# Reshaping a nanobody's loops against a PilT domain protein

The starting design is a nanobody whose three binding loops, the CDRs, rest against a mostly helical patch on a bacterial PilT protein domain-containing protein. Every structure and binding change here comes from a prediction model, and none is measured.

Target sequence: MGRTEQPRLVHLDTHVVIWLYEGRDEQFSPAARAYIERGPCCISPMVRLELQYLYEVGRNDLDAETVLTALRQIMDLGIARADFDAVVQSALLLTWTRDAFDRLIAANAQHDGALLVTRDQRIREHFAGAVW

Starting nanobody: QVQLVESGGGLVQAGGSLRLSCAASGRTRGIAHMAWFRQAPGKEREFVAAVAIVRSTKYADSVKGRFTISRDNAKNTVFLQMNSLKPEDTAVYYCAATNRLFLAGVSLSDFYWGQGTQVTVSS

Structure prediction before any mutation:
Amino acid sequence: MGRTEQPRLVHLDTHVVIWLYEGRDEQFSPAARAYIERGPCCISPMVRLELQYLYEVGRNDLDAETVLTALRQIMDLGIARADFDAVVQSALLLTWTRDAFDRLIAANAQHDGALLVTRDQRIREHFAGAVW
Amino acid sequence: QVQLVESGGGLVQAGGSLRLSCAASGRTRGIAHMAWFRQAPGKEREFVAAVAIVRSTKYADSVKGRFTISRDNAKNTVFLQMNSLKPEDTAVYYCAATNRLFLAGVSLSDFYWGQGTQVTVSS
Repeated sequence: MGRTEQPRLVHLDTHVVIWLYEGRDEQFSPAARAYIERGPCCISPMVRLELQYLYEVGRNDLDAETVLTALRQIMDLGIARADFDAVVQSALLLTWTRDAFDRLIAANAQHDGALLVTRDQRIREHFAGAVW
Repeated sequence: QVQLVESGGGLVQAGGSLRLSCAASGRTRGIAHMAWFRQAPGKEREFVAAVAIVRSTKYADSVKGRFTISRDNAKNTVFLQMNSLKPEDTAVYYCAATNRLFLAGVSLSDFYWGQGTQVTVSS
């Protein structure tokens, strides 16, 4: 007795984080909403970096820490702790994308044995852990 | 449990304004949305406006441009500024709160409710 399978960890990609912050419920499928509400949720450190990049190039109005601080007021949102070189080594095998953010985000979810909530069609087509 | 206490209702002539307040107390951590609903005599309770803790707002079409919802997160208080009031706005106004992260697909049972405050708009 006593070993209950824990809910599978759920990684969120950068656009999911942005849509959660913006309150854009209409962007989410019912399944994506269910995965996020069940949790537990986390993000790759690369999502934090991409949020900051989007702010710096003028595509988001708020920097990464402002967005993440706000989301943590309403949800339990972790940062993935896997060794970075190990994640990069996993990313070397994901040759279906050359987008460094997407590649490392998917690799981090894969390394953690997690699902990745993403609407991105290329990720969904090539990464078995992608859900929407 | 969460307690919600509304105030600010009353009688006002058409074209006038009222400001409703709702203070939340109790176990308020994790409340993702606060909202106002209203119920006119003989009608079902209907959505008026909502505000998330992260500043997004939503309004029913019938009140857009006339009503403004705002929130003071430090005091766990939500406000509804109602301008250009019409007799059709006459109703009991209820403050509501939910822990649900998404408002899409929620039902009335997903909310904590206040006792309501009467707003009467005379012609």

Residues are numbered sequentially along each chain, without an antibody numbering scheme. In CDR3, Phe102 nestles among the target's Leu20, Asp25, Phe28, Arg33, Ile36 and Glu37. Nearby, the nanobody's Arg100 forms a salt bridge with Glu37, and the backbones of its Leu103 and Ala104 hydrogen bond to Asp25.

In CDR2, Ile53 lies against the target's Gln73 and Ile74, and Val54 against its Tyr21 and Ala70. CDR1's Ala32 also touches Ile74. Each mutant is built on the best design so far, called the template.

## CDR2 and its neighboring loops

Is the mutant with valine 54 to phenylalanine and leucine 103 to asparagine predicted to bind less well than the template? Yes, far less well. The model cannot place it reliably on the target. A rigid ring may sit poorly against the target's Tyr21 and Ala70, or asparagine may unsettle the backbone that meets Asp25.

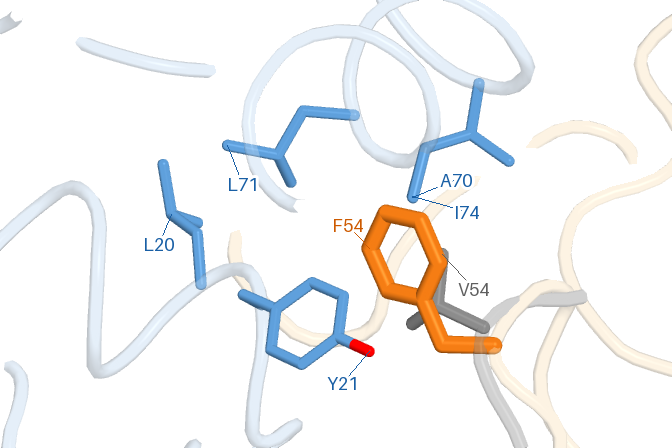
Valine 54 to phenylalanine, laid onto the template's pose near the target's Tyr21, Ala70 and Ile74, with the old side chain gray, the new one orange and target residues blue. The close-ups each come from a single predicted structure, whose polar contacts are dashed; a bond that most other predictions lack is treated as absent in the text.

How does predicted binding shift with isoleucine 53 to proline and arginine 100 to leucine? It shifts sharply downward. Proline keeps contact with the target's Ile74 but gives up Gln73, and uncharged leucine only grazes Glu37. New polar contacts elsewhere, including a salt bridge from the nanobody's Arg55 to the target's Glu22, apparently cannot compensate.

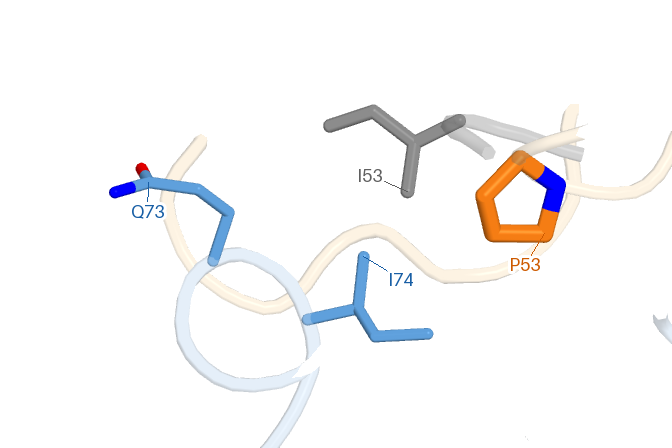
Isoleucine 53 to proline, beside the target's Gln73 and Ile74.

What do alanine 32 to isoleucine and valine 54 to tryptophan do to modelled binding? They erode it. Ile32 touches the target's Ile74 as alanine does, while Trp54 leaves Tyr21 and Ala70 for that same residue. The nanobody's Leu101 loses its own contact with Ile74, which suggests crowding there.

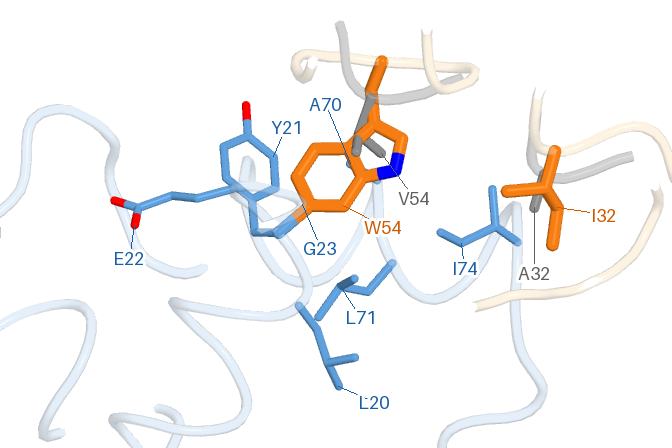
Valine 54 to tryptophan and alanine 32 to isoleucine, with the target's Tyr21, Ala70 and Ile74.

How is predicted binding affected by serine 56 to glycine and phenylalanine 102 to aspartate? Very negatively, and no dependable binding position emerges. Ser56 only brushes the target in the template, so Asp102 is the likelier cause. It trades a well-packed ring for a negative charge close to the target's acidic Asp25 and Glu37.

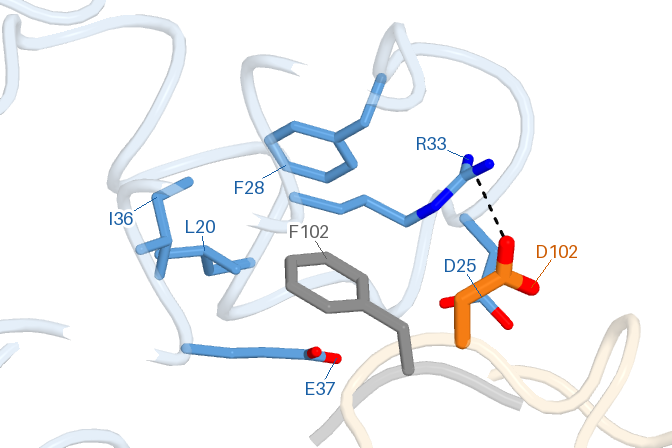
Phenylalanine 102 to aspartate, among the target's Leu20, Asp25, Phe28 and Glu37.

If we change valine 54 to aspartate and arginine 100 to lysine, should we expect an improvement? No, expect a steep decline. Again the model is unsure where the nanobody sits. Aspartate brings a negative charge near the target's Glu22, and lysine, though still positive, may not reproduce arginine's pairing with Glu37. The starting design remains the template.

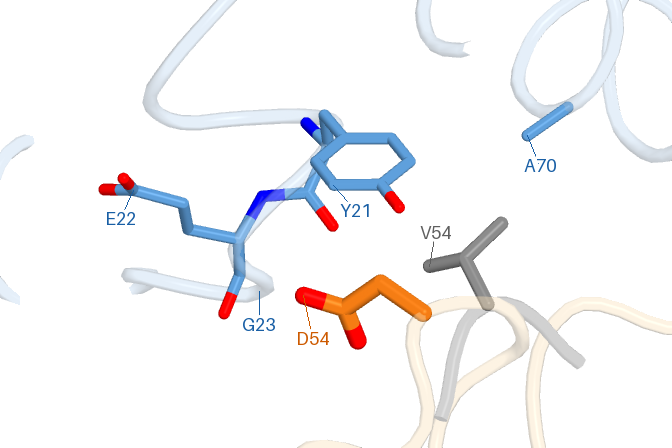
Valine 54 to aspartate, near the target's Tyr21, Glu22 and Ala70.

## Where CDR1 meets the target

Does the mutant with histidine 33 to tyrosine and valine 54 to serine bind less well in the model? No, it binds better. The nanobody's His33 has no consistent partner, whereas the longer tyrosine hydrogen bonds to the target's Asp25 and the backbone of Gly23. Ser54 stays against the target's Tyr21 and adds a hydrogen bond to its backbone. Either change could drive the gain, and both pass into the new template.

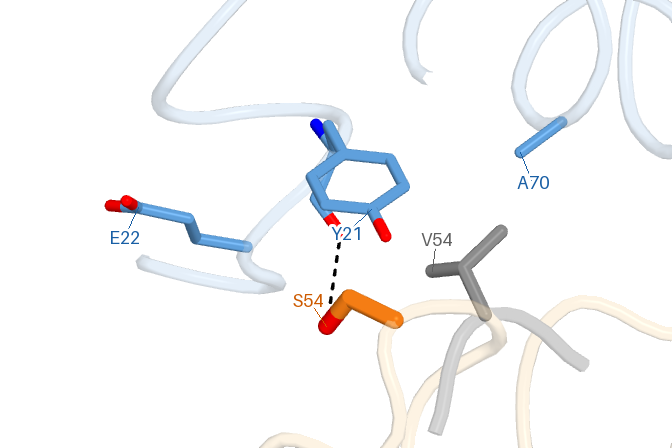
Valine 54 to serine, with the target's Tyr21, Glu22 and Ala70.

Which way does computed binding move with arginine 29 to methionine and isoleucine 53 to arginine? Downward. Met29 settles against the target's Gln73, but Arg53 hardly reaches Ile74, a nonpolar residue that probably suits isoleucine better than a charge. The nanobody's Ala104 also loses its backbone hydrogen bond to the target's Asp25.

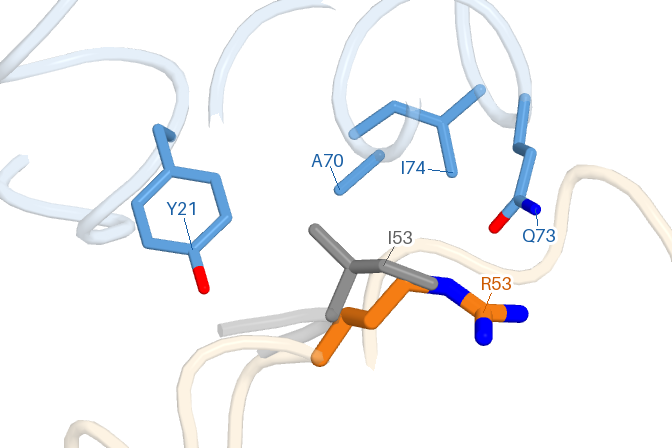
Isoleucine 53 to arginine, near the target's Gln73 and Ile74.

## CDR3 and the flanking contacts

How do phenylalanine 102 to tryptophan and leucine 103 to proline alter predicted binding? They weaken it severely, leaving no trustworthy model of the complex. Tryptophan may be too large for the hollow beside the target's Leu20 and Phe28. Proline restricts the loop and lacks the backbone NH that could donate a hydrogen bond to the target's Asp25.

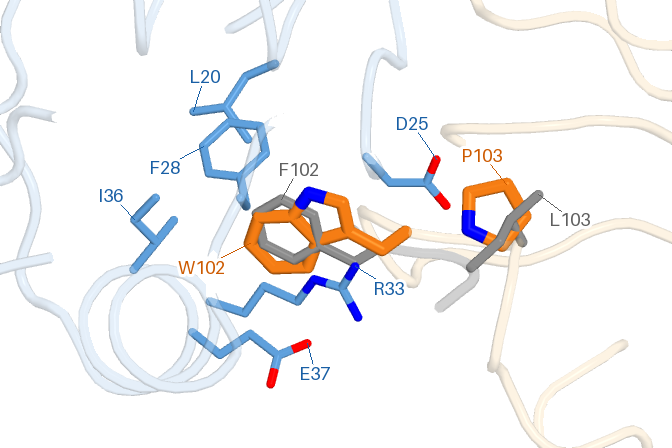
Phenylalanine 102 to tryptophan and leucine 103 to proline, with the target's Leu20, Asp25, Phe28 and Ile36.

What is the expected effect of glycine 30 to leucine and serine 54 to lysine? Strongly negative. Gly30 makes a backbone-to-backbone hydrogen bond with the target's Gln73, which Leu30 exchanges for contact with Ile74. Glycine can adopt backbone angles that leucine cannot, so the loop may be strained. Lys54 still lies against the target's Tyr21 but lacks serine's hydrogen bond.

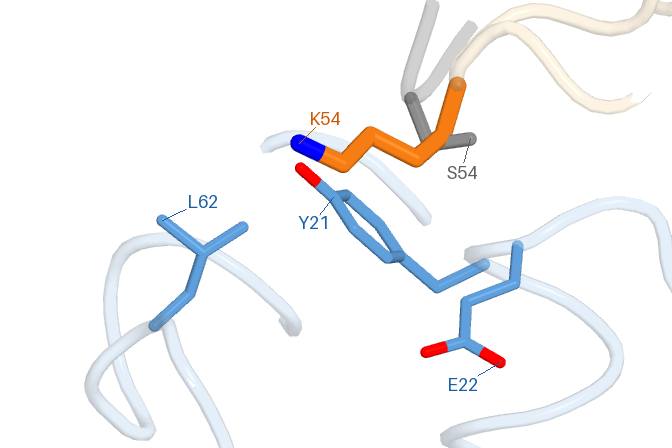
Serine 54 to lysine, beside the target's Tyr21, Glu22 and Leu62.

Should we expect tyrosine 33 to lysine and phenylalanine 102 to asparagine to improve the binder? No, a large drop is predicted, with no convincing placement on the target. Two aromatic rings go at once. Even without a charge, small, polar asparagine seems a poor match for the target's Leu20, Phe28 and Ile36.

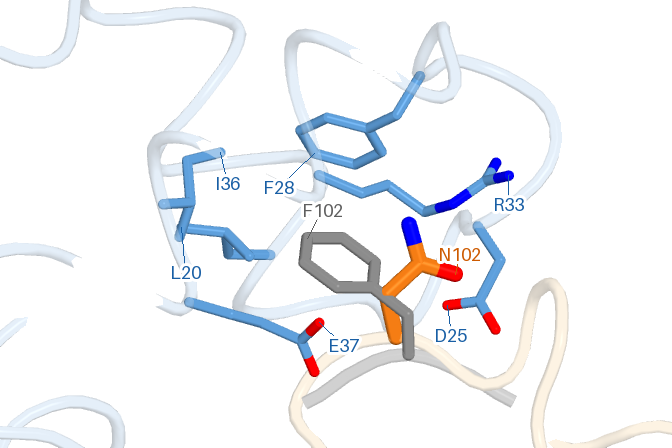
Phenylalanine 102 to asparagine, laid onto the template's pose among the target's Leu20, Phe28 and Ile36.

Is predicted binding weaker with serine 54 to leucine and phenylalanine 102 to asparagine? Yes, much weaker. The model again cannot settle on an arrangement, this time with the nanobody's Tyr33 intact. Asn102 is common to both mutants and is the natural suspect, although Leu54 also removes the hydroxyl that bonds to the target's Tyr21.

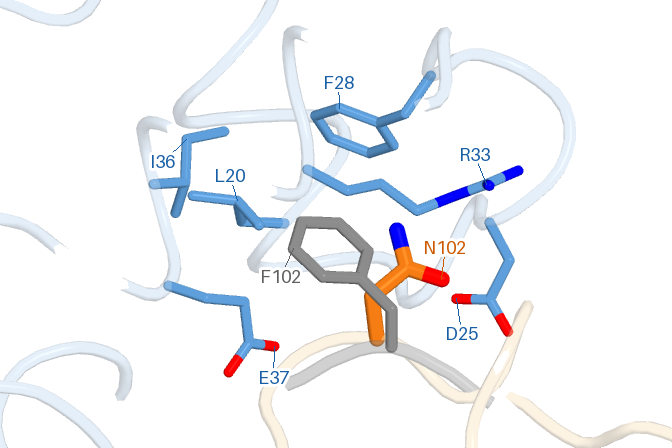
Phenylalanine 102 to asparagine, with the target's Leu20, Phe28, Arg33 and Ile36.

## Around the target's Tyr21 and Ile74

Where do tyrosine 33 to arginine and serine 54 to asparagine take modelled binding? Far downward. The new arginine forms a salt bridge with the target's Asp25, and Asn54 hydrogen bonds to the backbones of Tyr21 and Glu22. Tyrosine's bond to the target's Gly23 disappears, as does Ala104's bond to Asp25, but these contacts do not readily explain so large a fall.

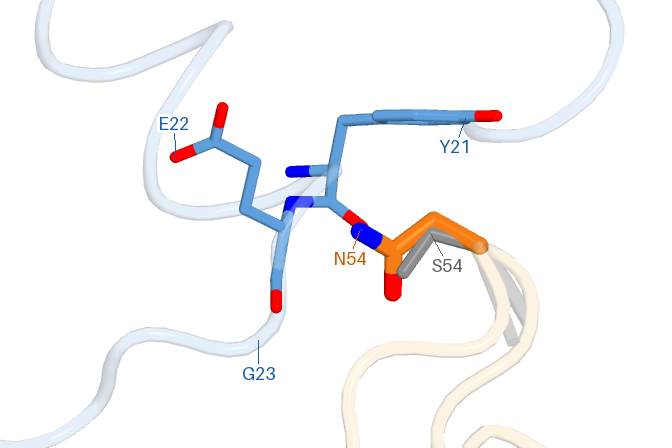
Serine 54 to asparagine, beside the target's Tyr21, Glu22 and Gly23.

What happens to predicted binding with isoleucine 53 to tyrosine and serine 54 to valine? It gets a boost. Where isoleucine touches only the target's Ile74, tyrosine spreads across Ala70, Gln73 and Ile74, plausibly because a broad ring covers this helix face better. Val54 keeps contact with the target's Tyr21 without serine's hydrogen bond. Salt bridges also appear, from the nanobody's Arg55 to Glu22 and Asp61 and from its Arg29 to Asp76. This mutant becomes the template.

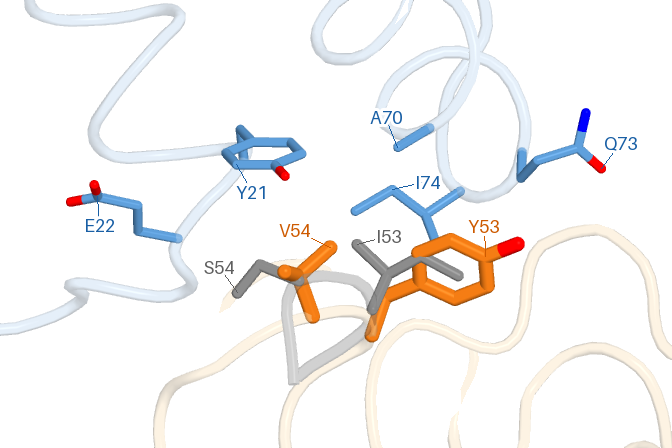
Isoleucine 53 to tyrosine and serine 54 to valine, with the target's Tyr21, Ala70, Gln73 and Ile74.

How does computed binding respond to tyrosine 53 to tryptophan and arginine 100 to lysine? Negatively. Tryptophan covers the same target residues as tyrosine, but Lys100 makes only a glancing contact with Glu37. Neighboring CDR3 backbone groups bond to that glutamate instead, and the nanobody's Arg55 lets go of Glu22. The lost salt bridges look more responsible than the larger ring.

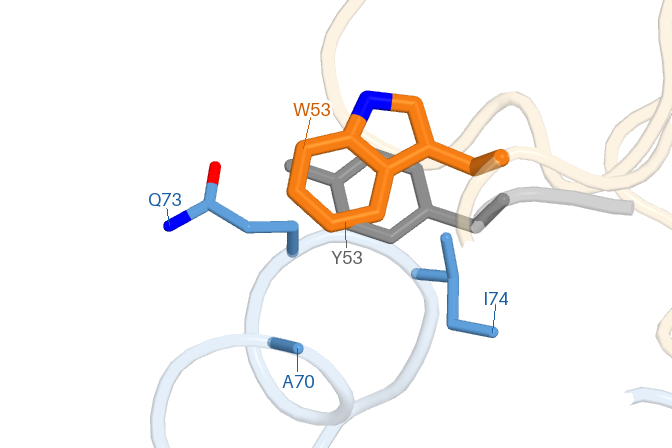
Tyrosine 53 to tryptophan, against the target's Ala70, Gln73 and Ile74.

If we introduce tyrosine 33 to tryptophan and valine 54 to lysine, should the binder improve? Yes, improvement is expected. Trp33 gives up a hydrogen bond to the target's Asp25 and rests on Gly23, where the lack of a side chain may leave room for a flat ring. Lys54 reaches both Tyr21 and Ala70 on the target, presumably with its hydrocarbon stem. The nanobody's Ser56 gains a bond to the Glu22 backbone, while its Arg29 loses Asp76.

Both changes are kept. Since Lys54 also appears in the much poorer mutant with Leu30, either its partner changes decide the outcome or its value depends on its surroundings.

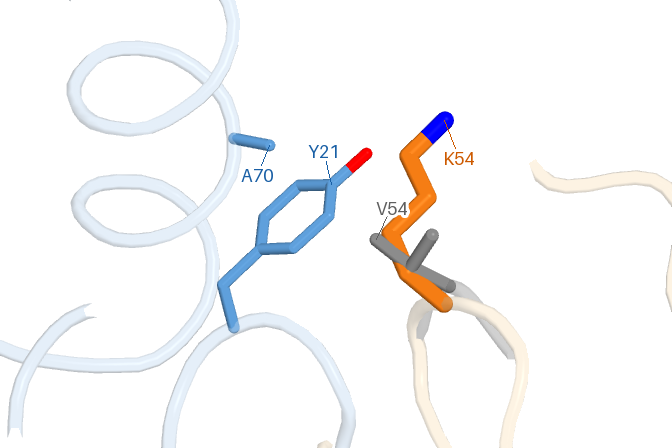
Valine 54 to lysine, with the target's Tyr21 and Ala70.

## The whole interface

That last mutant is the best overall, with a confidently modelled interface and far better predicted binding than the start. It differs from the starting design at Trp33, Tyr53 and Lys54.

Final nanobody: QVQLVESGGGLVQAGGSLRLSCAASGRTRGIAWMAWFRQAPGKEREFVAAVAYKRSTKYADSVKGRFTISRDNAKNTVFLQMNSLKPEDTAVYYCAATNRLFLAGVSLSDFYWGQGTQVTVSS

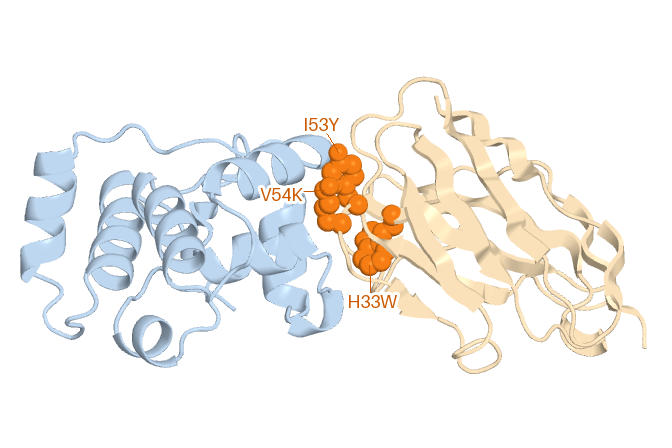
The final complex, with the target pale blue, the nanobody pale orange and the side chains that differ from the start as orange spheres.

Changes come in pairs throughout, so lessons about single positions are inferences. The predictions favor keeping the nanobody's Phe102 in the hollow around the target's Leu20, Phe28 and Ile36, and its Arg100 paired with Glu37. Every mutant that replaces either one fares worse. They also favor retaining Gly30 and Leu103, whose backbones meet the target's Gln73 and Asp25.

Elsewhere, the predictions favor tryptophan or tyrosine at nanobody position 33, beside the target's Gly23, and tyrosine at 53, across Ala70, Gln73 and Ile74. Position 54 is more flexible: valine, serine and lysine all feature in improved designs, each touching the target's Tyr21. Arg55 complements the target's acidic Glu22 and Asp61.

The choices to avoid, as far as these predictions go, are polar side chains or tryptophan at 102, lysine or arginine at 33, arginine at 53, proline at 53 or 103, and aspartate or a bulky ring at 54.